# Changing an antibody against YajD

The target is the putative HNH nuclease YajD: MGFDYTSKRWERKRAAILRRDDYRCVWCRRYGRNRPAVVVHHIKHVDEYPELAYEDSNLVSLCQGCHNKAHPEKARAATYGRRY

The starting antibody Fv, numbered sequentially along each chain: VH: QVQLVESGGGVVRPGRSLRLSCAASGFTFSDYDMNWVRQAPGKGLEWVAYINYDDDFTYYRDSVKGRFTISRDDSKNTLYLQMNSLRTEDTAVYYCARGGDGSEFGGLFTFLLDVWGLGTTVTVSS VL: DIVMTQSPLSLSVTPGEPASISCRSSQSLLFYGGENYLDWYLQKPGHSPQLLIYLASNRASGVPDRFSGSGSGTEYTLKISRVEAEDVGVYYCMQDLMLPLTFGQGTKLEIK

Predicted structure:
Amino acid sequence: MGFDYTSKRWERKRAAILRRDDYRCVWCRRYGRNRPAVVVHHIKHVDEYPELAYEDSNLVSLCQGCHNKAHPEKARAATYGRRY
Amino acid sequence: QVQLVESGGGVVRPGRSLRLSCAASGFTFSDYDMNWVRQAPGKGLEWVAYINYDDDFTYYRDSVKGRFTISRDDSKNTLYLQMNSLRTEDTAVYYCARGGDGSEFGGLFTFLLDVWGLGTTVTVSS
Amino acid sequence: DIVMTQSPLSLSVTPGEPASISCRSSQSLLFYGGENYLDWYLQKPGHSPQLLIYLASNRASGVPDRFSGSGSGTEYTLKISRVEAEDVGVYYCMQDLMLPLTFGQGTKLEIK
């Protein structure tokens, strides 16, 4: 069973991380680019590290392009709708 | 045996152009971000330009922006640096450097410079 | 741009003795996920640079275990537990947190 991305706790955390990151893709800033964030990504996957699911240091706001780089297999399967 | 070999350096007058090439072998070139780094005689290392593995993003140090163009040809396993309007302060040894594998671990090691070429010397003098 | 400052700029060491090189950044290199985006390079005389340490503390492949890196945030240290003649050259720290990539000034290590 996967992490529950629909919970109120997750909605609040996601909103807080987006605010922390100024609603911009954090990894794009590393490249000197300013792109809107569309996802809050778990750096260490929740399937392997459930204890880090709500740790701010394990969460980062990304655009779709950077999220696809973080999950190459998901980039190929983007139409199958994985929970994030 | 991962290898990077630069060529195209030379002695030119200010205002002229040169094109540097970097031939890559021993790895899947199209998976890696690439960089140019230079070193003026007796000076430290200075990063110059970056191109990502997808060939859809480039970035330059301010002092070369608008004059230099980084590019790649994945079919030839070759990185390029087109240098226009050369100035005496561009005099340096130019290294190509392999960035991280942009296709793995979400690009966390994208900017790491783990393999360096032998360098090619560019001298700009009147 | 992130400014990288090394100290000392020159170091003369008796063979077999330890050496320590410091690197300070103008802003924190600690990034989300807990990694410090600071790398160390060695340029031996007449050679191109080579990677020694990545993400502050990880040795690159083939680097002897007498080399170690430490630090977090804005302050980082490269240590050589027992300096050997082959260790001479110029040591550079580099931040790879964001573009433009920036190097420290270099620390020249010599044998007394």
């Amino acid at each position: 069973m996967g992490f529950d991305y629909t919970s109120k706790r997750w909605e609040r955390k996601r909103a807080a991380i987006l605010r922390r990151d100024d609603y911009r893709c954090v990894w794009c800033r590393r490249y000197g680019r300013n792109r809107p964030a569309v996802v809050v990504h778990h750096i260490k996957h929740v399937d392997e590290y459930p204890e880090l699911a709500y740790e701010d240091s394990n969460l980062v706001s990304l655009c779709q392009g950077c999220h696809n780089k973080a999950h190459p297999e998901k980039a190929r399967a983007a139409t199958y709708g994985r929970r994030y | 045996q991962v290898q990077l070999v630069e060529s195209g350096g030379g002695v030119v007058r200010p205002g002229r152009s040169l094109r540097l090439s970097c031939a890559a072998s021993g790895f899947t070139f199209s998976d890696y971000d690439m960089n140019w780094v230079r070193q003026a005689p007796g000076k430290g290392l200075e990063w110059v330009a970056y191109i990502n593995y997808d060939d859809d993003f480039t970035y330059y140090r301010d002092s070369v922006k608008g004059r230099f163009t980084i590019s790649r040809d994945d079919s030839k396993n070759t990185l390029y640096l087109q240098m226009n309007s050369l100035r005496t302060e561009d005099t340096a040894v130019y290294y190509c450097a392999r960035g991280g594998d942009g296709s793995e671990f979400g690009g966390l090691f994208t900017f790491l410079l783990d393999v360096w070429g032998l360098g090619t010397t560019v001298t700009v003098s009147s | 741009d992130i400014v990288m400052t090394q100290s000392p700029l020159s170091l003369s060491v008796t063979p077999g003795e330890p050496a320590s090189i410091s690197c300070r950044s103008s802003q924190s290199l600690l990034f989300y996920g807990g990694e410090n985006y600071l790398d160390w390079y060695l340029q031996k005389p007449g050679h191109s640079p080579q990677l020694l340490i990545y993400l502050a503390s990880n040795r690159a492949s083939g680097v002897p275990d007498r080399f170690s890196g430490s630090g977090s945030g804005t302050e980082y240290t490269l240590k050589i537990s027992r300096v050997e003649a082959e260790d001479v050259g110029v040591y550079y720290c580099m931040q790879d947190l964001m573009l433009p990539l920036t190097f420290g000034q270099g620390t020249k290590l010599e044998i007394k």

All structures and binding effects here are predictions from computer-modelled interfaces, not measurements.

## Light-chain Tyr32Lys, Gly34Gln and Met98Val

Tyr32 rests against target Arg20, Val26 and Val60, Gly34 grazes target Ser57, and Met98 meets target Arg30. Do these changes help or harm binding?

They are predicted to harm it, and no reliable pose emerges. Lysine may be unwelcome beside an arginine and two valines.

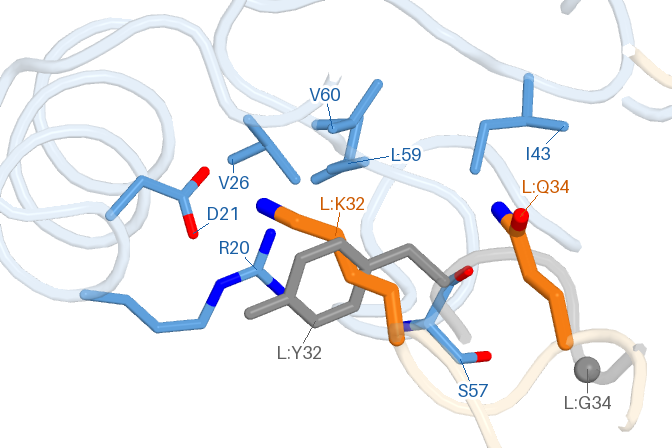
Light-chain Tyr32Lys and Gly34Gln overlaid on the earlier pose, with old side chains gray, new ones orange and target residues, including Arg20 and Ser57, blue. Throughout, dashed lines are the polar contacts of just the one model drawn; some don't hold up in repeat predictions, and the text doesn't count them.

## Heavy-chain Tyr59Phe and light-chain Met98Phe

Tyr59 brushes target Tyr31 and Gly32, while Met98 lies against target Arg30. Do two phenylalanines push affinity up or down?

Neither direction, the prediction suggests. The pose shifts and Phe98 also reaches target Arg29, but the starting design remains the running best.

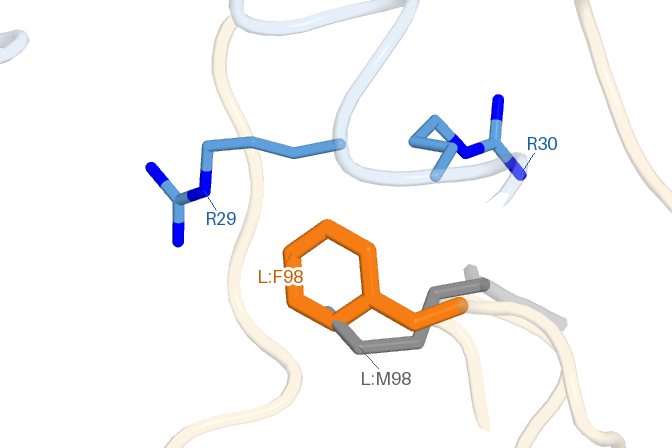
Light-chain Met98Phe beside target Arg29 and Arg30.

## Heavy-chain Tyr59Lys with light-chain Phe31Asp and Met98Glu

Phe31 covers target Val26, Trp27 and Arg30, Met98 shares that arginine, and Tyr59 skims target Tyr31 and Gly32. How well does the antibody bind with these positions charged?

Probably less well, as modelled, and its placement is uncertain. Aspartate may be a poor cover for valine and tryptophan.

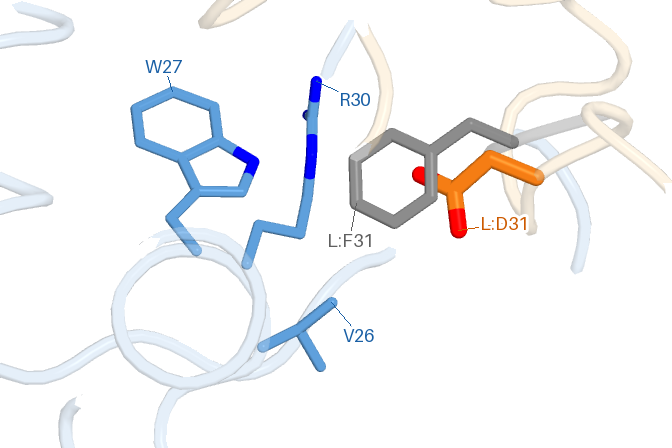
Light-chain Phe31Asp with target Val26, Trp27 and Arg30.

## Light-chain Gly33Glu and Tyr37Thr

Gly33 shares a backbone hydrogen bond with target Ser57, and Tyr37 leans on target Arg30. Is this variant an upgrade?

No, a predicted downgrade, without a dependable pose. The loop may need glycine's flexibility, or threonine may fall short of the arginine.

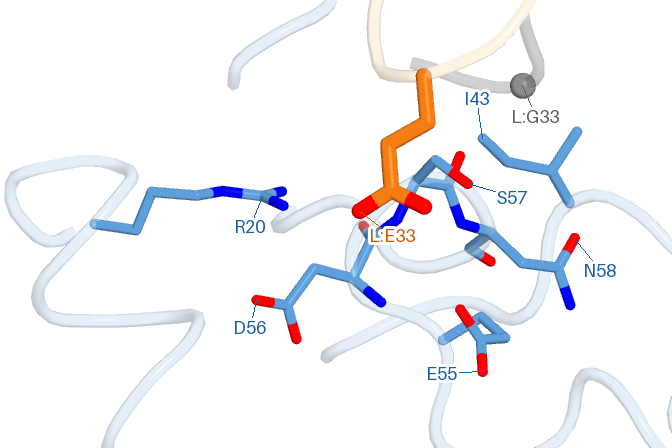
Light-chain Gly33Glu overlaid on the earlier pose near target Asp56 and Ser57.

## Heavy-chain Thr110Trp and Phe111Tyr

Thr110 hydrogen-bonds to target Tyr31, and Phe111 presses against target Arg30 and Tyr31. Do larger side chains help or harm?

They harm predicted binding. Crowding is plausible, though the model is too uncertain to show it.

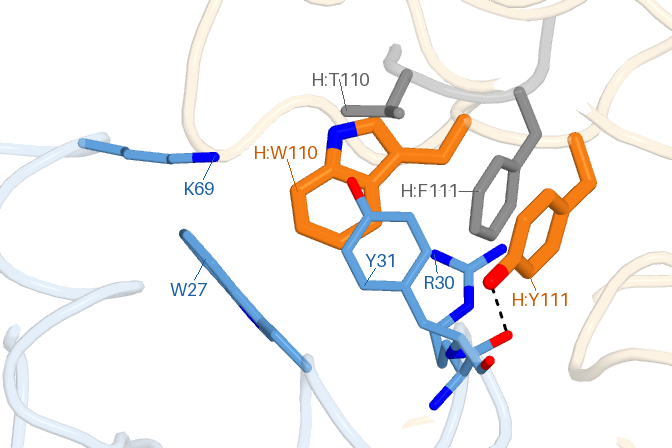
Heavy-chain Thr110Trp and Phe111Tyr near target Arg30 and Tyr31.

## Light-chain Tyr32Arg and Gly33Ser

Tyr32 sits against target Arg20, Val26 and Val60, while Gly33 bonds to target Ser57. Does replacing them move affinity up or down?

Down, by prediction, with no settled pose. The new arginine may repel target Arg20.

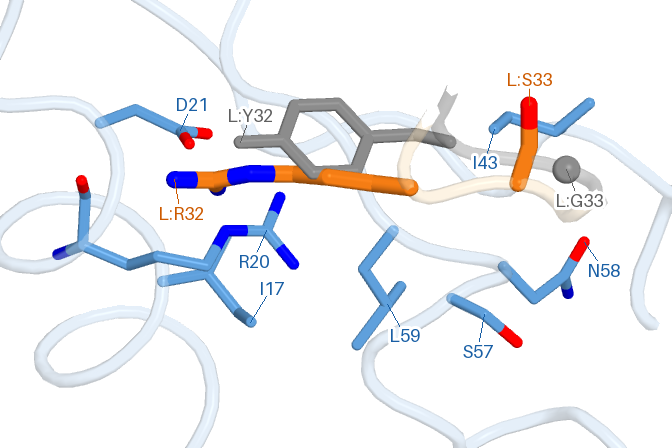
Light-chain Tyr32Arg and Gly33Ser overlaid on the earlier pose near target Arg20 and Ser57.

## Heavy-chain Leu108Gly with light-chain Tyr32Phe and Gly33Phe

Leu108 touches target Trp27, while Tyr32 and Gly33 hold the patch around target Val26 and Ser57. How well does this variant bind?

It is expected to bind less well, and its pose is unresolved. Losing leucine's contact or forcing a ring into glycine's place could be responsible.

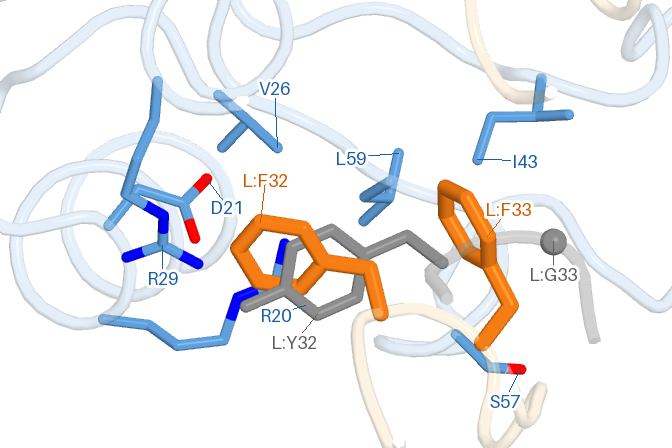
Light-chain Tyr32Phe and Gly33Phe with target Arg20, Val26 and Ser57.

## Heavy-chain Leu108Tyr and Phe111His with light-chain Gly33Lys

On the target, Leu108 meets Trp27, Phe111 meets Arg30 and Tyr31, and Gly33 bonds to Ser57. Is this more polar set an upgrade?

No, a computed downgrade, lacking a clear placement. Histidine may not replace phenylalanine's hydrophobic surface, though any of the changes could contribute.

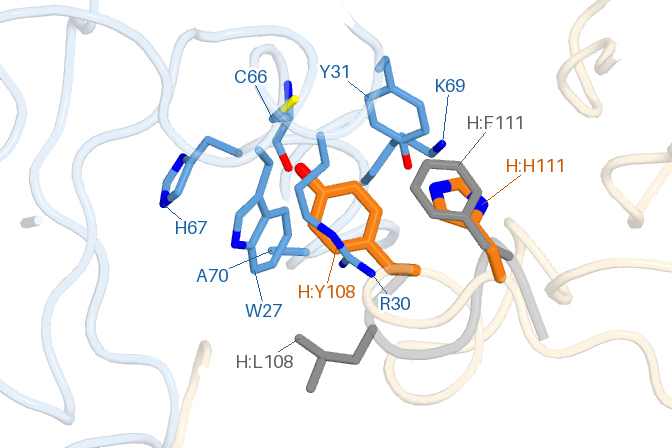
Heavy-chain Leu108Tyr and Phe111His overlaid on the earlier pose near target Trp27, Arg30 and Tyr31.

## Light-chain Tyr32Asp and Leu99Phe

Tyr32 covers target Arg20, Val26 and Val60. Leu99 touches target Tyr31 and bonds to target Arg30 backbone to backbone. Do the changes help or harm?

They harm modelled binding and leave the pose in doubt. Aspartate probably suits the valines poorly.

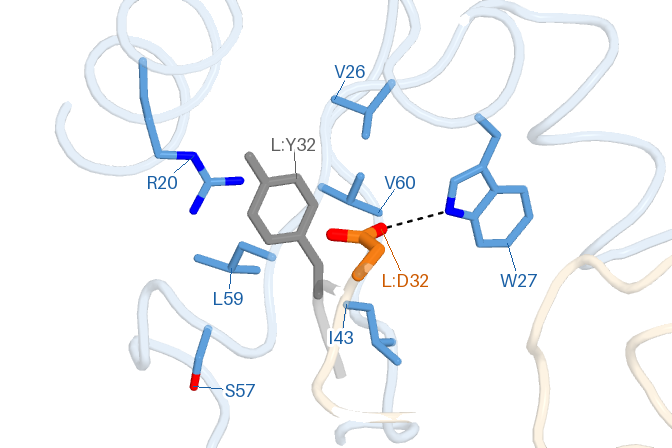
Light-chain Tyr32Asp near target Arg20, Val26 and Val60.

## Heavy-chain Phe111Met with light-chain Asp96Leu and Leu97Glu

All three positions meet target Arg30, Phe111 through packing and the others through backbone hydrogen bonds. Does affinity rise or fall?

Predicted affinity falls, with no trustworthy pose. New side chains may distort the loop that presents those backbone bonds.

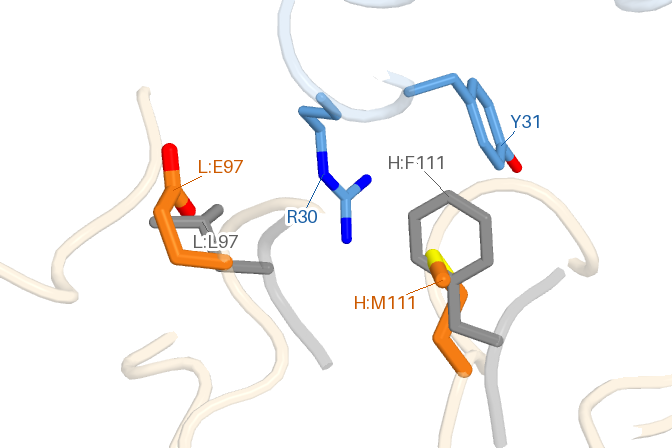
Heavy-chain Phe111Met and light-chain Leu97Glu beside target Arg30 and Tyr31.

## Heavy-chain Tyr59Phe and Leu108Ile with light-chain Met98Phe

On the target, Tyr59 grazes Tyr31 and Gly32, Leu108 touches Trp27, and Met98 meets Arg30. How well does this combination bind?

Better than before, the prediction says, and it becomes the running best. In a shifted pose, Phe59 settles on target Gly32, Ile108 on target Ile43, and Phe98 on target Arg29 and Arg30. Heavy-chain Asp54 gains a salt bridge to target Lys69.

The two phenylalanines made little difference earlier, so Leu108Ile appears decisive in their company. Isoleucine branches closer to the backbone, which may reposition the loop.

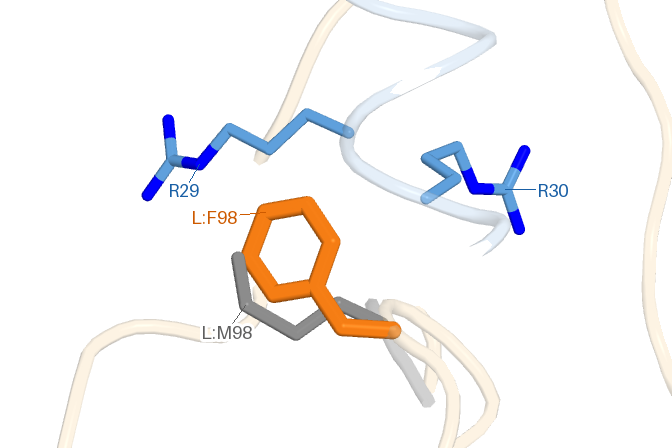
Light-chain Met98Phe with target Arg29 and Arg30.

## Heavy-chain Phe109His and light-chain Leu97Phe

Phe109 nestles among target Trp27, Arg30 and Tyr31. Both it and Leu97 make backbone hydrogen bonds to that arginine. Is this pair an upgrade?

No, a large predicted downgrade, with no convincing pose. The aromatic cluster may need a less polar ring than histidine, although Phe97 could also interfere.

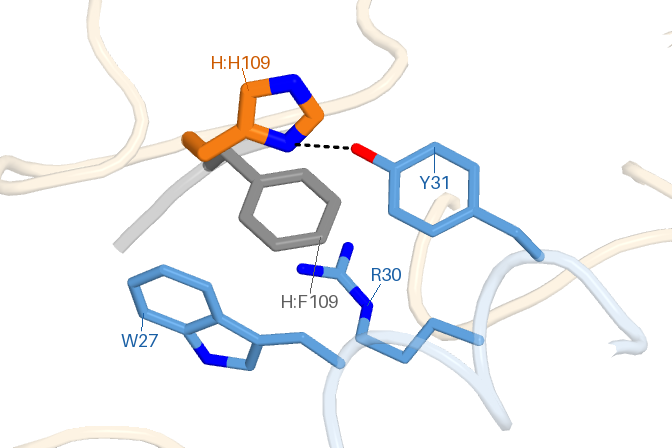
Heavy-chain Phe109His among target Trp27, Arg30 and Tyr31.

## Light-chain Tyr32Phe, Tyr37Phe and Leu97Tyr

Tyr32 now hydrogen-bonds to target Trp27 and Arg30, and Tyr37 and Leu97 also contact that arginine. Does this variant help or harm?

It greatly harms predicted binding, and the antibody cannot be placed reliably. Losing Tyr32's hydroxyl may matter, as may extra bulk at 97.

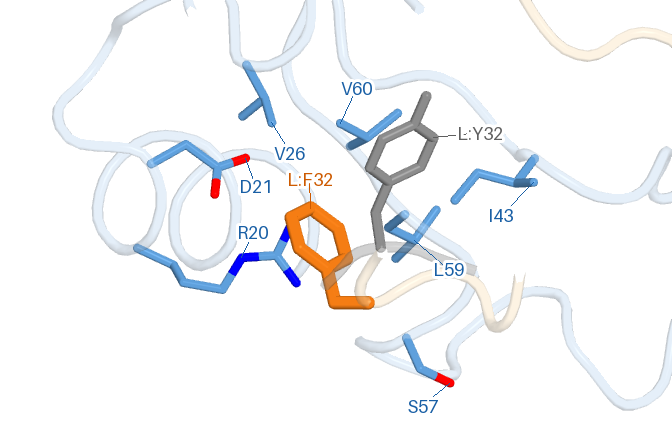
Light-chain Tyr32Phe near target Arg20, Asp21 and Val26.

## Heavy-chain Asp101Asn and Ser103Glu

Neither residue contacts the target consistently. Does relocating a negative charge push affinity up or down?

Up, as computed, and both changes carry forward. Asn101 still has no steady partner and Glu103 only brushes target Pro72, so local contacts explain little. The benefit may come from a shifted pose, in which heavy-chain Asp33 and Asp55 form salt bridges with target Lys69 and Arg33, respectively.

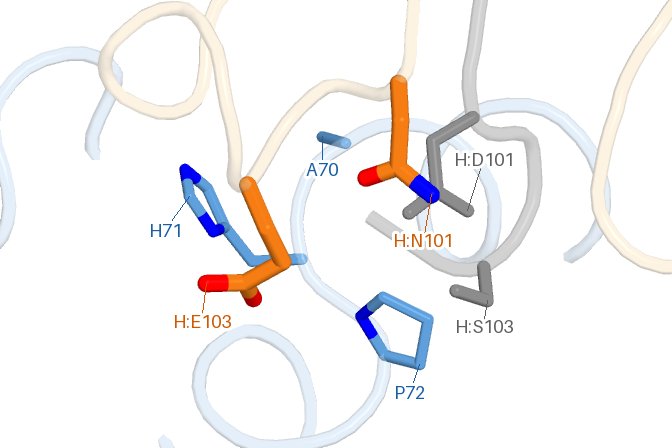
Heavy-chain Asp101Asn and Ser103Glu near target Ala70, His71 and Pro72, with the old binder overlaid on the new pose.

## Heavy-chain Gly102Ile and light-chain Phe31Leu

Gly102 skims target Lys69 and Ala70, while Phe31 lies against target Val26, Arg29 and Arg30. How well does the antibody bind afterward?

Probably better, according to the model, making this the running best. Ile102 reaches target Trp27, and light-chain Tyr32 hydrogen-bonds to target Arg29. Covering the tryptophan may help outweigh Leu31's looser contact and the loss of heavy-chain Asp55's salt bridges.

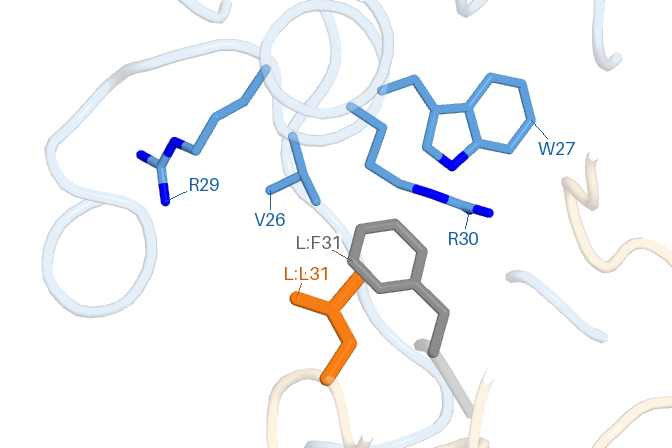
Light-chain Phe31Leu beside target Val26, Arg29 and Arg30.

## Heavy-chain Ile108Gly with light-chain Leu31Phe and Tyr32Phe

Ile108 grazes target Ile43, and Leu31 grazes target Val26 and Arg30. Tyr32 contacts target Arg20, Asp21 and Val26 and bonds to target Arg29. Is this an upgrade?

No, a steep predicted downgrade. Both new rings find contacts, but the pose shifts, the Arg29 bond disappears, and heavy-chain Ile102 leaves target Trp27. Phenylalanine lacks tyrosine's bonding hydroxyl, and Gly108, with no lasting contact, may loosen its loop.

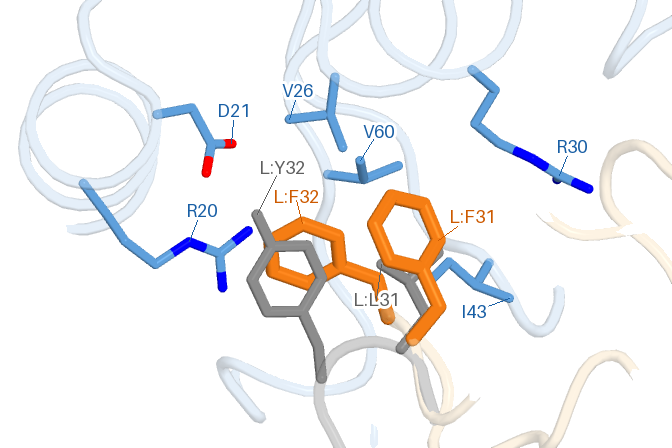
Light-chain Leu31Phe and Tyr32Phe near target Arg20, Val26 and Arg30, with the old binder overlaid on the new pose.

## Heavy-chain Asn52Thr and Glu104Asp with light-chain Leu99Tyr

Asn52 brushes target Lys69, and Glu104 has no regular partner. Leu99 touches target Tyr31 and bonds to target Arg30's backbone. Do these changes help or harm?

They help predicted binding and are kept. Tyr99 preserves leucine's contacts, Asp104 remains unengaged, and Thr52 meets target Tyr31, which gains a hydrogen bond from heavy-chain Asp33. Heavy-chain Asp55 regains its bridge to target Arg33. A snugger fit around the target's tyrosine may explain the gain, though no change is isolated.

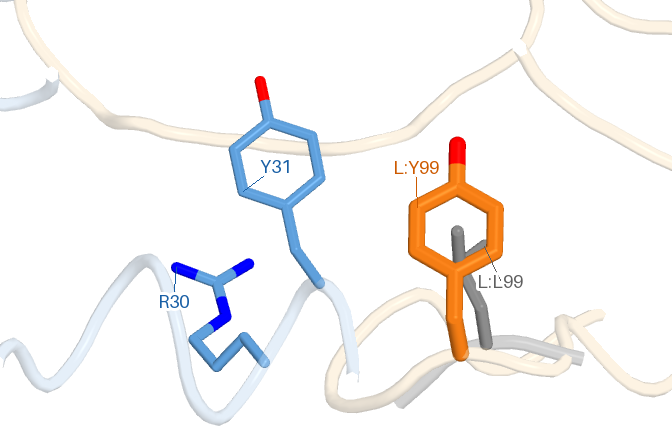
Light-chain Leu99Tyr beside target Arg30 and Tyr31.

## What YajD wants from a binder

That variant is the overall best, predicted to bind far better than the start: VH: QVQLVESGGGVVRPGRSLRLSCAASGFTFSDYDMNWVRQAPGKGLEWVAYITYDDDFTFYRDSVKGRFTISRDDSKNTLYLQMNSLRTEDTAVYYCARGGNIEDFGGIFTFLLDVWGLGTTVTVSS VL: DIVMTQSPLSLSVTPGEPASISCRSSQSLLLYGGENYLDWYLQKPGHSPQLLIYLASNRASGVPDRFSGSGSGTEYTLKISRVEAEDVGVYYCMQDLFYPLTFGQGTKLEIK

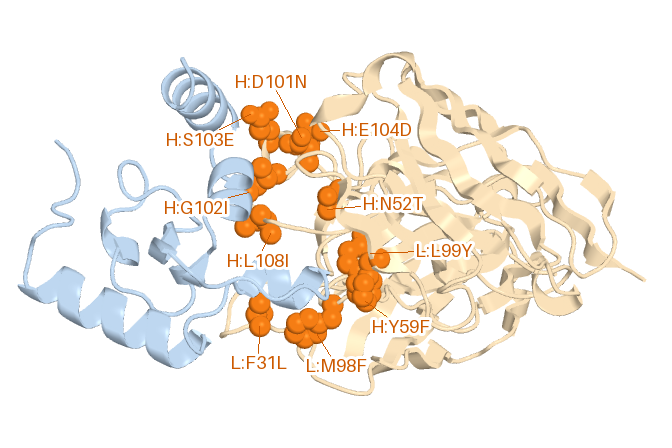
The final complex, with the target pale blue, the binder pale orange and side chains that differ from the start as orange spheres.

The predictions favor aromatic and hydrophobic side chains around target Trp27, Arg30 and Tyr31: heavy-chain Tyr50, Ile102, Phe109 and Phe111, and light-chain Tyr37, Phe98 and Tyr99. Light-chain positions 96, 97 and 99 add backbone hydrogen bonds to that arginine.

They also favor acidic heavy-chain residues facing the target's positive charges, with Asp33 and Asp54 at target Lys69 and Asp55 at target Arg33 and Arg35. Light-chain 32 appears to need tyrosine's ring and hydroxyl, and heavy-chain 108 does well with isoleucine.

The predictions argue against replacing light-chain Tyr32, Gly33, Tyr37 or Leu97, or heavy-chain Phe109 or Phe111. Every variant that does so fares worse, although each carries other changes that could share the blame.